# Reading a minibinder's interface with a ribosomal protein domain

The surface this binder covers is mostly helical, with nonpolar side chains set among lysines and arginines and a short polar loop alongside. It belongs to a ribosomal protein L7/L12 C-terminal domain-containing protein from Rhodanobacteraceae.

Target sequence: MMDLTTYPWAWPVLAFAAGFLLARMIYRRTDTHAAPRRDISDSEIDAALRSRQTIEAIKLYRQRTGCDLKEAKTAIQARAARLDITP

Starting binder, 92 residues: SVLGYPLSPRIKMIVHIHAAPILAKNGVSLNSIFAFLDLVDKPGLTLDNVILLMETIIEEAPKDKQKEVRREFKKVIRILKKEVKAEIKANQ

Co-folded model of the target and the binder:
Amino acid sequence: MMDLTTYPWAWPVLAFAAGFLLARMIYRRTDTHAAPRRDISDSEIDAALRSRQTIEAIKLYRQRTGCDLKEAKTAIQARAARLDITP
Amino acid sequence: SVLGYPLSPRIKMIVHIHAAPILAKNGVSLNSIFAFLDLVDKPGLTLDNVILLMETIIEEAPKDKQKEVRREFKKVIRILKKEVKAEIKANQ
Repeated sequence: MMDLTTYPWAWPVLAFAAGFLLARMIYRRTDTHAAPRRDISDSEIDAALRSRQTIEAIKLYRQRTGCDLKEAKTAIQARAARLDITP
Repeated sequence: SVLGYPLSPRIKMIVHIHAAPILAKNGVSLNSIFAFLDLVDKPGLTLDNVILLMETIIEEAPKDKQKEVRREFKKVIRILKKEVKAEIKANQ
């Protein structure tokens, strides 16, 4: 028997999050961003890095440049180091 | 080999279904989870690309949760390797 008094709110939160993510996958938007986006600025990438959202920075860099994932991660790690942001 | 095999949409769905809940319950932001999934959806993504993304996003989890996320991701990687091997064999 599960102890619901310890996690009474956790089960609904997890179920909602899982359902939301699955719905997003099922109804995912068409890929409208297939082409590189040259309008993504350095400040947007740096803002993501300062918020410790390294994945977002990689996504933005890759959207702007069209480079592959390894190149994007390497570039973002080098950029974070130049900005004195922890790894 | 298994690590360089481009993932089919079916295997990418397995990544979505397993990785997103692990990240959500361990304190990774929804924005980072969505960015992770958007990167997984890109054409030509390989299993070693998924591993690289997993290693990267683990660092965004709270420090006290990173070991748990890494443990769970190791299980997912085993599932993914099994599925990739099965697809390679089916395509021979």

All structures and binding effects described here come from computation, not measurement. Swaps are always in the binder. Each mutant is built on and compared with the reference, the best design so far, which is initially the starting binder.

## Helix 2 and its neighbors

Q: What does D38Y, in binder helix 2, do?

A: It is predicted to be neutral. D38 forms salt bridges with target R24 and K59. Tyrosine gives up the charge but packs against both and against Q63, which it also hydrogen-bonds. The new contacts may roughly repay the lost ones. The reference stays.

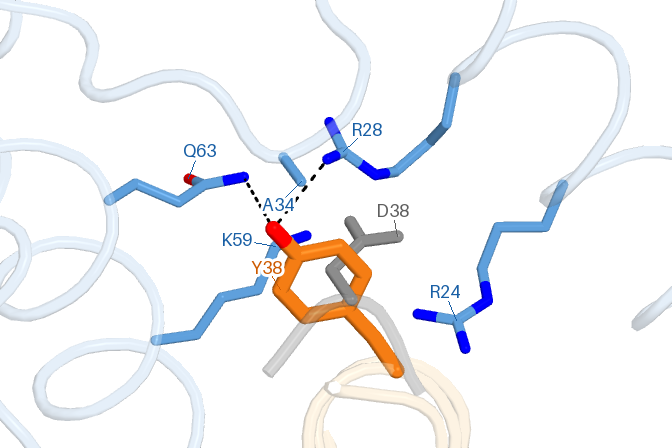
D38Y near target R24, K59 and Q63, with the old side chain gray, the new one orange and target residues blue. Each close-up shows one of several predicted models, with close polar atoms joined by dashes; the text follows the consensus of the predictions, so the two can differ.

Q: How does D38Q+N49Y fare?

A: It ranks far lower, and no reliable binding pose emerges. Glutamine cannot keep D38's salt bridges, and tyrosine adds bulk where binder N49, in helix 3, rests on target L69. Since D38Y tolerates losing the charge, suspicion leans toward N49Y, though neither swap is tested alone.

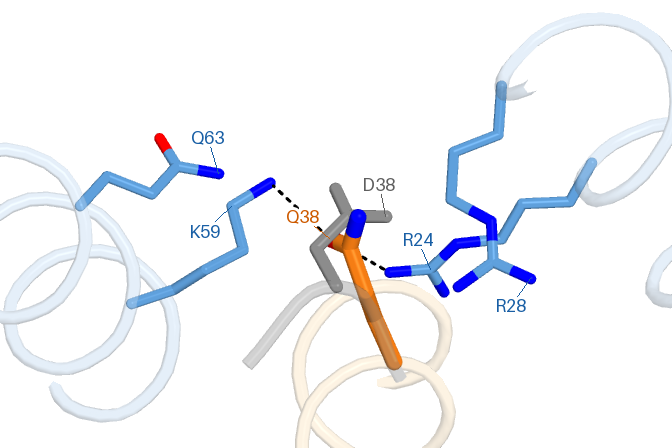
D38Q with target R24, R28, K59 and Q63.

Q: What about A24F+F34Y, spanning helices 1 and 2?

A: The ranking hardly moves, so neither swap is kept. Binder F24 reaches target F16, whereas alanine had no steady partner. Binder Y34 keeps the original phenylalanine's contact with target F20 but loses R24. A gain and a loss may cancel.

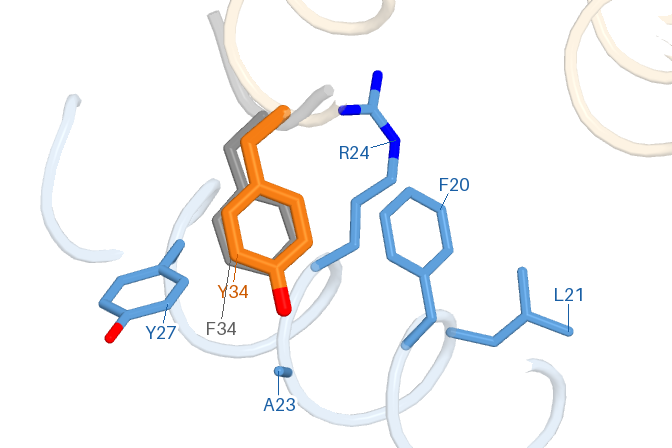
F34Y with target F20, L21 and R24.

## Around the target's loop and I55

Q: How does F36W+E60L compare?

A: It is far inferior by the score, with no dependable pose. Binder F36 only grazes target I55, while binder E60, in helix 3, hydrogen-bonds to the backbone of target T54 and I55. Leucine's side chain cannot make those bonds, a plausible cause, although the larger tryptophan could also interfere.

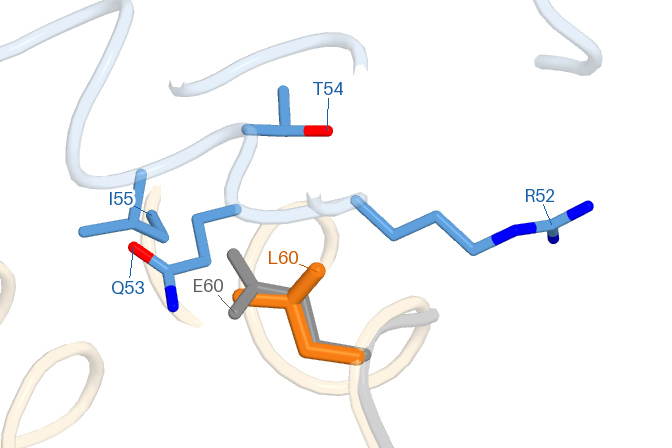
E60L, with the mutant laid onto the earlier design's pose, near target Q53, T54 and I55.

Q: What follows from M13A+S32Y?

A: The pair is expected to hurt greatly. Binder position 13 has no stable target contact either way. S32 only brushes target Q53 and I55, while tyrosine packs on R52 and Q53 and hydrogen-bonds to their backbone. However, binder N31 loses its bond to Q53, and E60 its bond to I55. The ring may disrupt more than it adds, or M13A may weaken the fold.

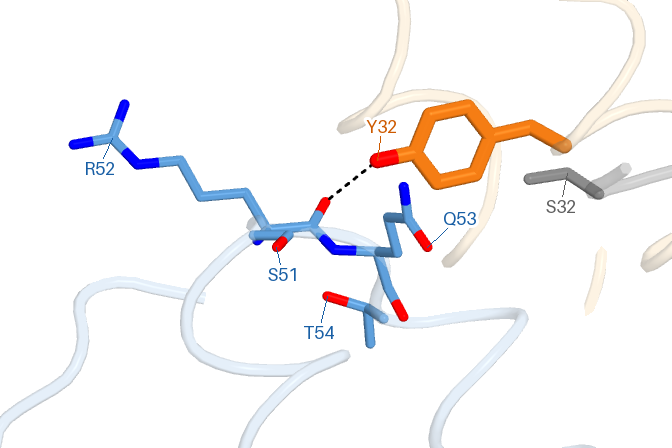
S32Y beside target R52, Q53 and T54.

Q: What do the conservative swaps I17L+L39V do?

A: This mutant is predicted to bind more weakly. Binder position 17 stays clear of the target, and V39 packs on target K59 just as leucine does. Shorter valine may fill the space less well, but the contacts do not explain the drop.

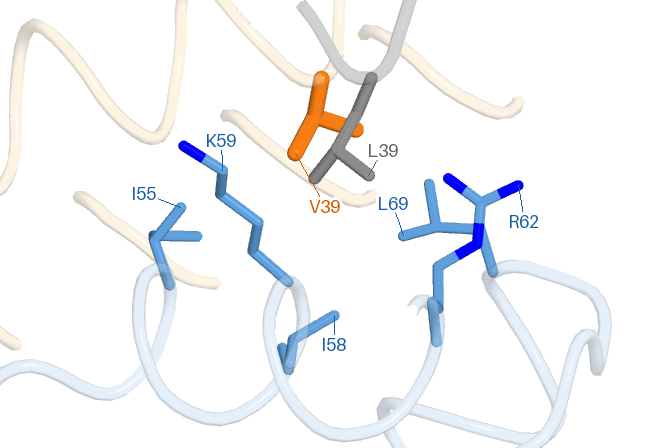
L39V with target I55, I58, K59 and R62.

Q: What happens with T56F, in helix 3?

A: It is predicted to be strongly deleterious, and the model cannot place the binder confidently. Binder T56 packs against target T54 and I55 and hydrogen-bonds to K73. Phenylalanine has no hydroxyl and needs much more room, so this site probably favors something small and polar.

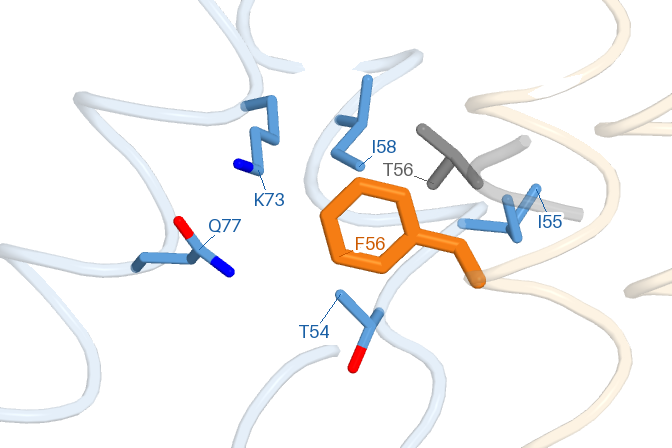
T56F with target T54, I55 and K73.

Q: Where does N31V+S32A rank?

A: It ranks lower. Binder N31's hydrogen bond to target Q53 gives way to valine packing on E56, A32 just grazes I55, and the binder shifts position. The polar bond may help hold the pose, although the two swaps cannot be separated.

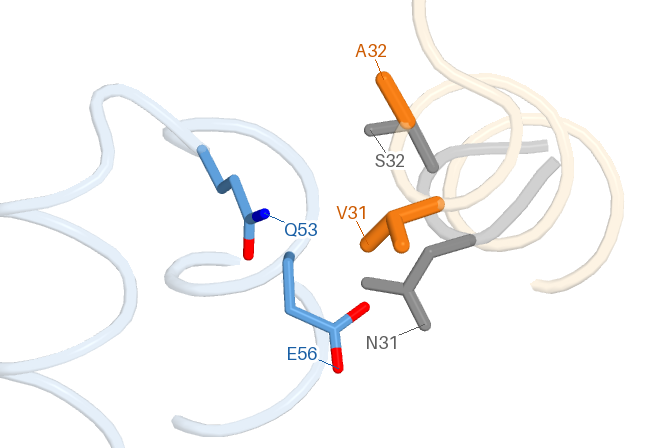
N31V+S32A near target Q53 and E56.

## Across the binding face

Q: What is the effect of F34I+N49F?

A: The mutant ranks far lower and lacks a trustworthy pose. Binder F34's ring, which lies on target F20 and R24, is removed, and a ring replaces N49 beside target L69. Both mutants with an aromatic at 49 fare badly, which suggests crowding, but each carries another swap.

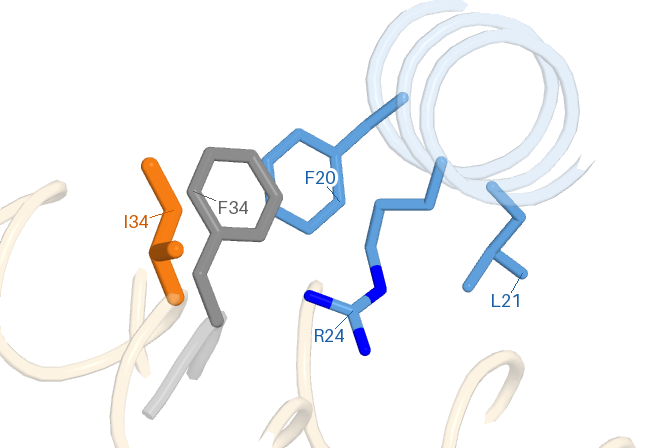
F34I with target F20, L21 and R24.

Q: What does S32H do by itself?

A: It is expected to hurt severely, and no convincing pose is found. Serine makes little contact with target Q53 and I55, yet this swap alone is enough. Together with the S32Y mutant, it suggests that a ring fits poorly beside the target's loop.

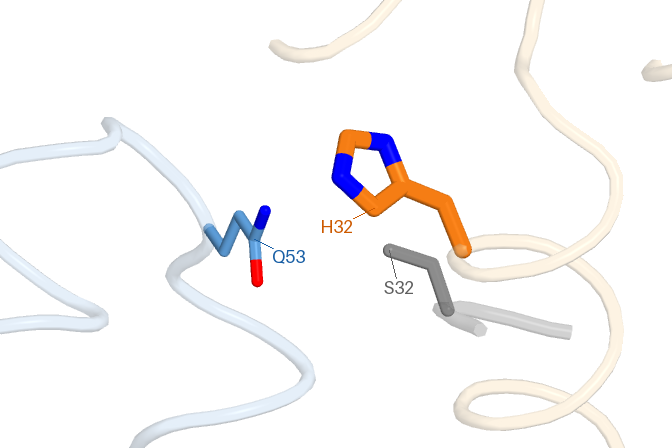
S32H beside target Q53.

Q: How does L52M+E60Y, both in helix 3, perform?

A: It is far inferior by the score, and its pose is uncertain. Binder L52 normally packs on target L69, K70 and K73, and flexible methionine may fit differently. Tyrosine also replaces the carboxylate that bonds to the backbone of target T54 and I55. That loss echoes E60L, though again it is not isolated.

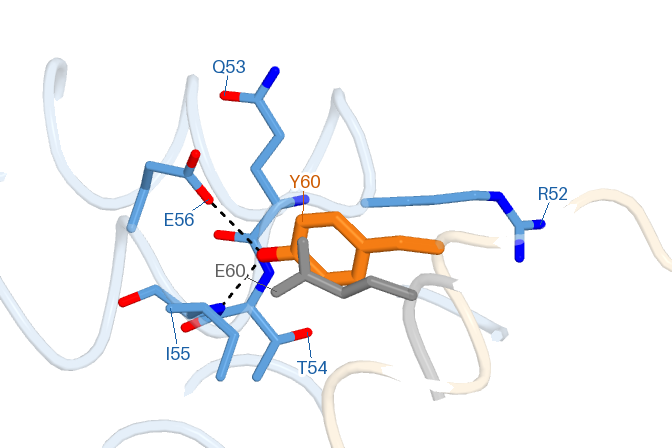
E60Y with target Q53, T54 and I55.

Q: Does A20S, in helix 1, change anything?

A: It is predicted to be neutral and is not kept. Alanine has no steady partner, and serine merely skims target F20, probably too lightly to matter.

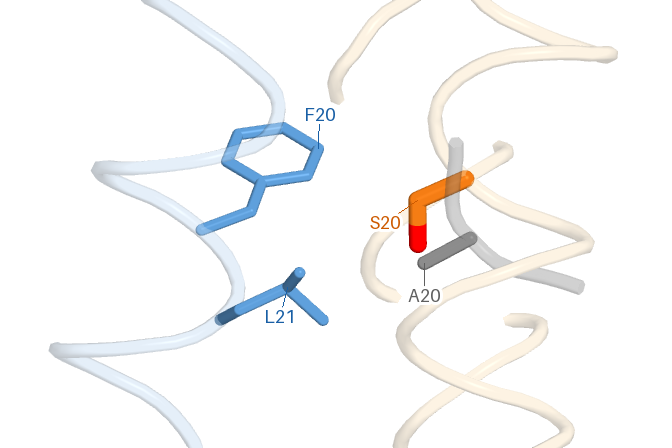
A20S near target F20 and L21.

Q: What does F34Y+L52F do?

A: Weaker binding is predicted. Binder Y34 again loses target R24, while binder F52 keeps target L69 and K73 but loses K70. The earlier F34Y mutant was neutral, which points toward a poorer fit at 52, unless A24F masked a cost there.

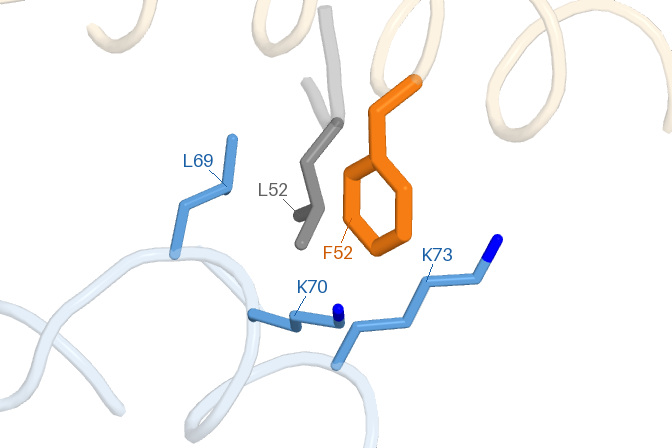
L52F with target L69, K70 and K73.

## Facing target K59 and R62

Q: What comes of A20G+L39H?

A: It is predicted to bind more tightly and becomes the reference. Binder G20 makes no steady contact. Where L39 packs only on target K59, histidine packs on I58 and K59 and hydrogen-bonds to R62 and the backbone of I55. A ring that both packs and forms polar bonds seems suited to this mixed surface. L39H is the likelier contributor, but it is never tested without A20G.

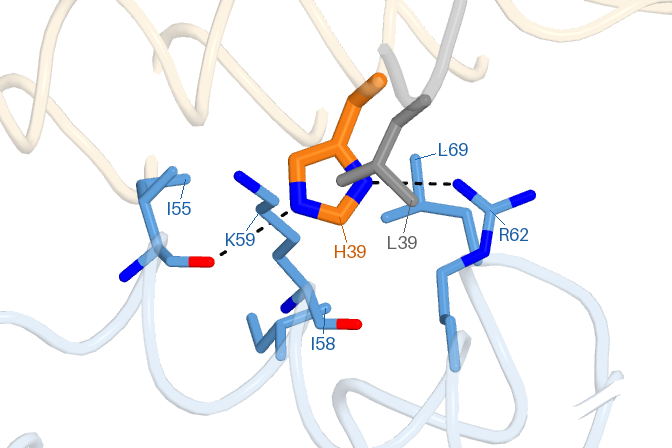
L39H with target I55, I58, K59 and R62.

Q: What does D38Y do on this background?

A: Here it is predicted to be beneficial, and it joins A20G+L39H in the reference. Tyrosine trades the salt bridges to target R24 and K59 for packing on K59 and Q63. Binder H39 now also packs on target R62, and binder N31 bonds to target E56, while binder L37's backbone loses a bond to R24. The same swap was neutral before, so Y38 and H39 may support each other.

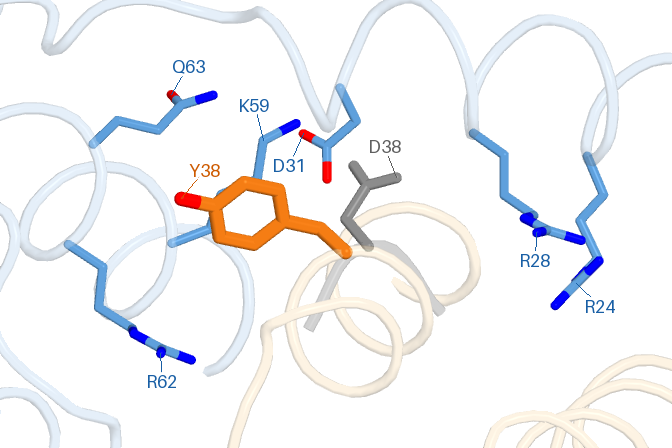
D38Y with target R24, K59, R62 and Q63.

## The edges of the interface

Q: How does L30D, in helix 2, fare?

A: It ranks about level, leaving the reference unchanged. Binder L30 just brushes target F16, and aspartate has no steady contact. The pose shifts and binder L37 leaves target F20, suggesting that this edge contributes little.

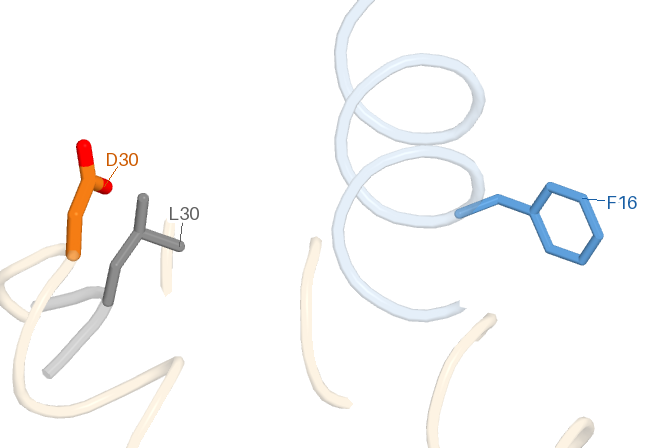
L30D near target F16.

Q: What does K42M+E60T do?

A: It is expected to hurt and is not kept. Binder position 42, in a loop, packs on target R62 as either lysine or methionine. T60 only grazes target R52, losing glutamate's packing on Q53 and I55 and its bonds to the T54 and I55 backbone. Threonine is probably too short, though K42M may share the cost.

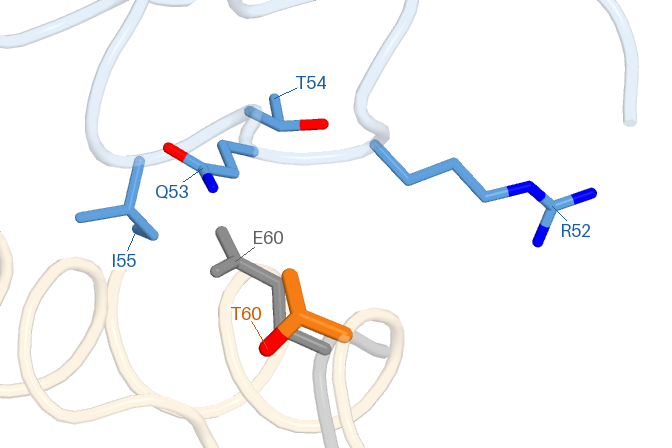
E60T with target R52, Q53, T54 and I55.

## What the target asks of a binder

The best design carries A20G+D38Y+L39H. It ranks far higher than the start, and its predicted interface is confident.

Final sequence: SVLGYPLSPRIKMIVHIHAGPILAKNGVSLNSIFAFLYHVDKPGLTLDNVILLMETIIEEAPKDKQKEVRREFKKVIRILKKEVKAEIKANQ

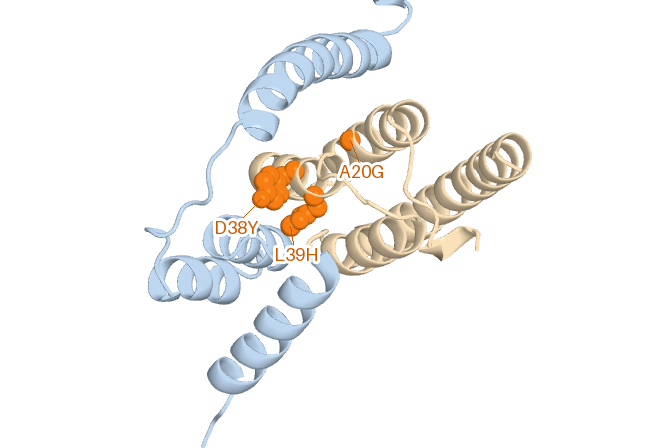
The whole final complex, with the target pale blue, the binder pale orange and side chains that differ from the start as orange spheres.

The predictions favor a binder that surrounds target I55 and the helix it lies in with both packing and hydrogen bonds. At binder position 39 they favor histidine, reaching from I55 to R62. Beside it, they prefer tyrosine at 38, packed on target K59 and Q63, to a salt-bridging aspartate.

In helix 3, they favor a small, polar T56 bonding to target K73 and a long E60 reaching the backbone of target T54 and I55. Binder N49, L52 and L53 cover target L69, and binder N31 offers an amide to target Q53 and E56. Binder positions 20 and 30 appear more forgiving.

The clearest things to avoid are rings at binder positions 32 and 56. Aromatics at 49 or 52 and replacements for N31 or E60 also look unfavorable, though that evidence comes only from paired swaps.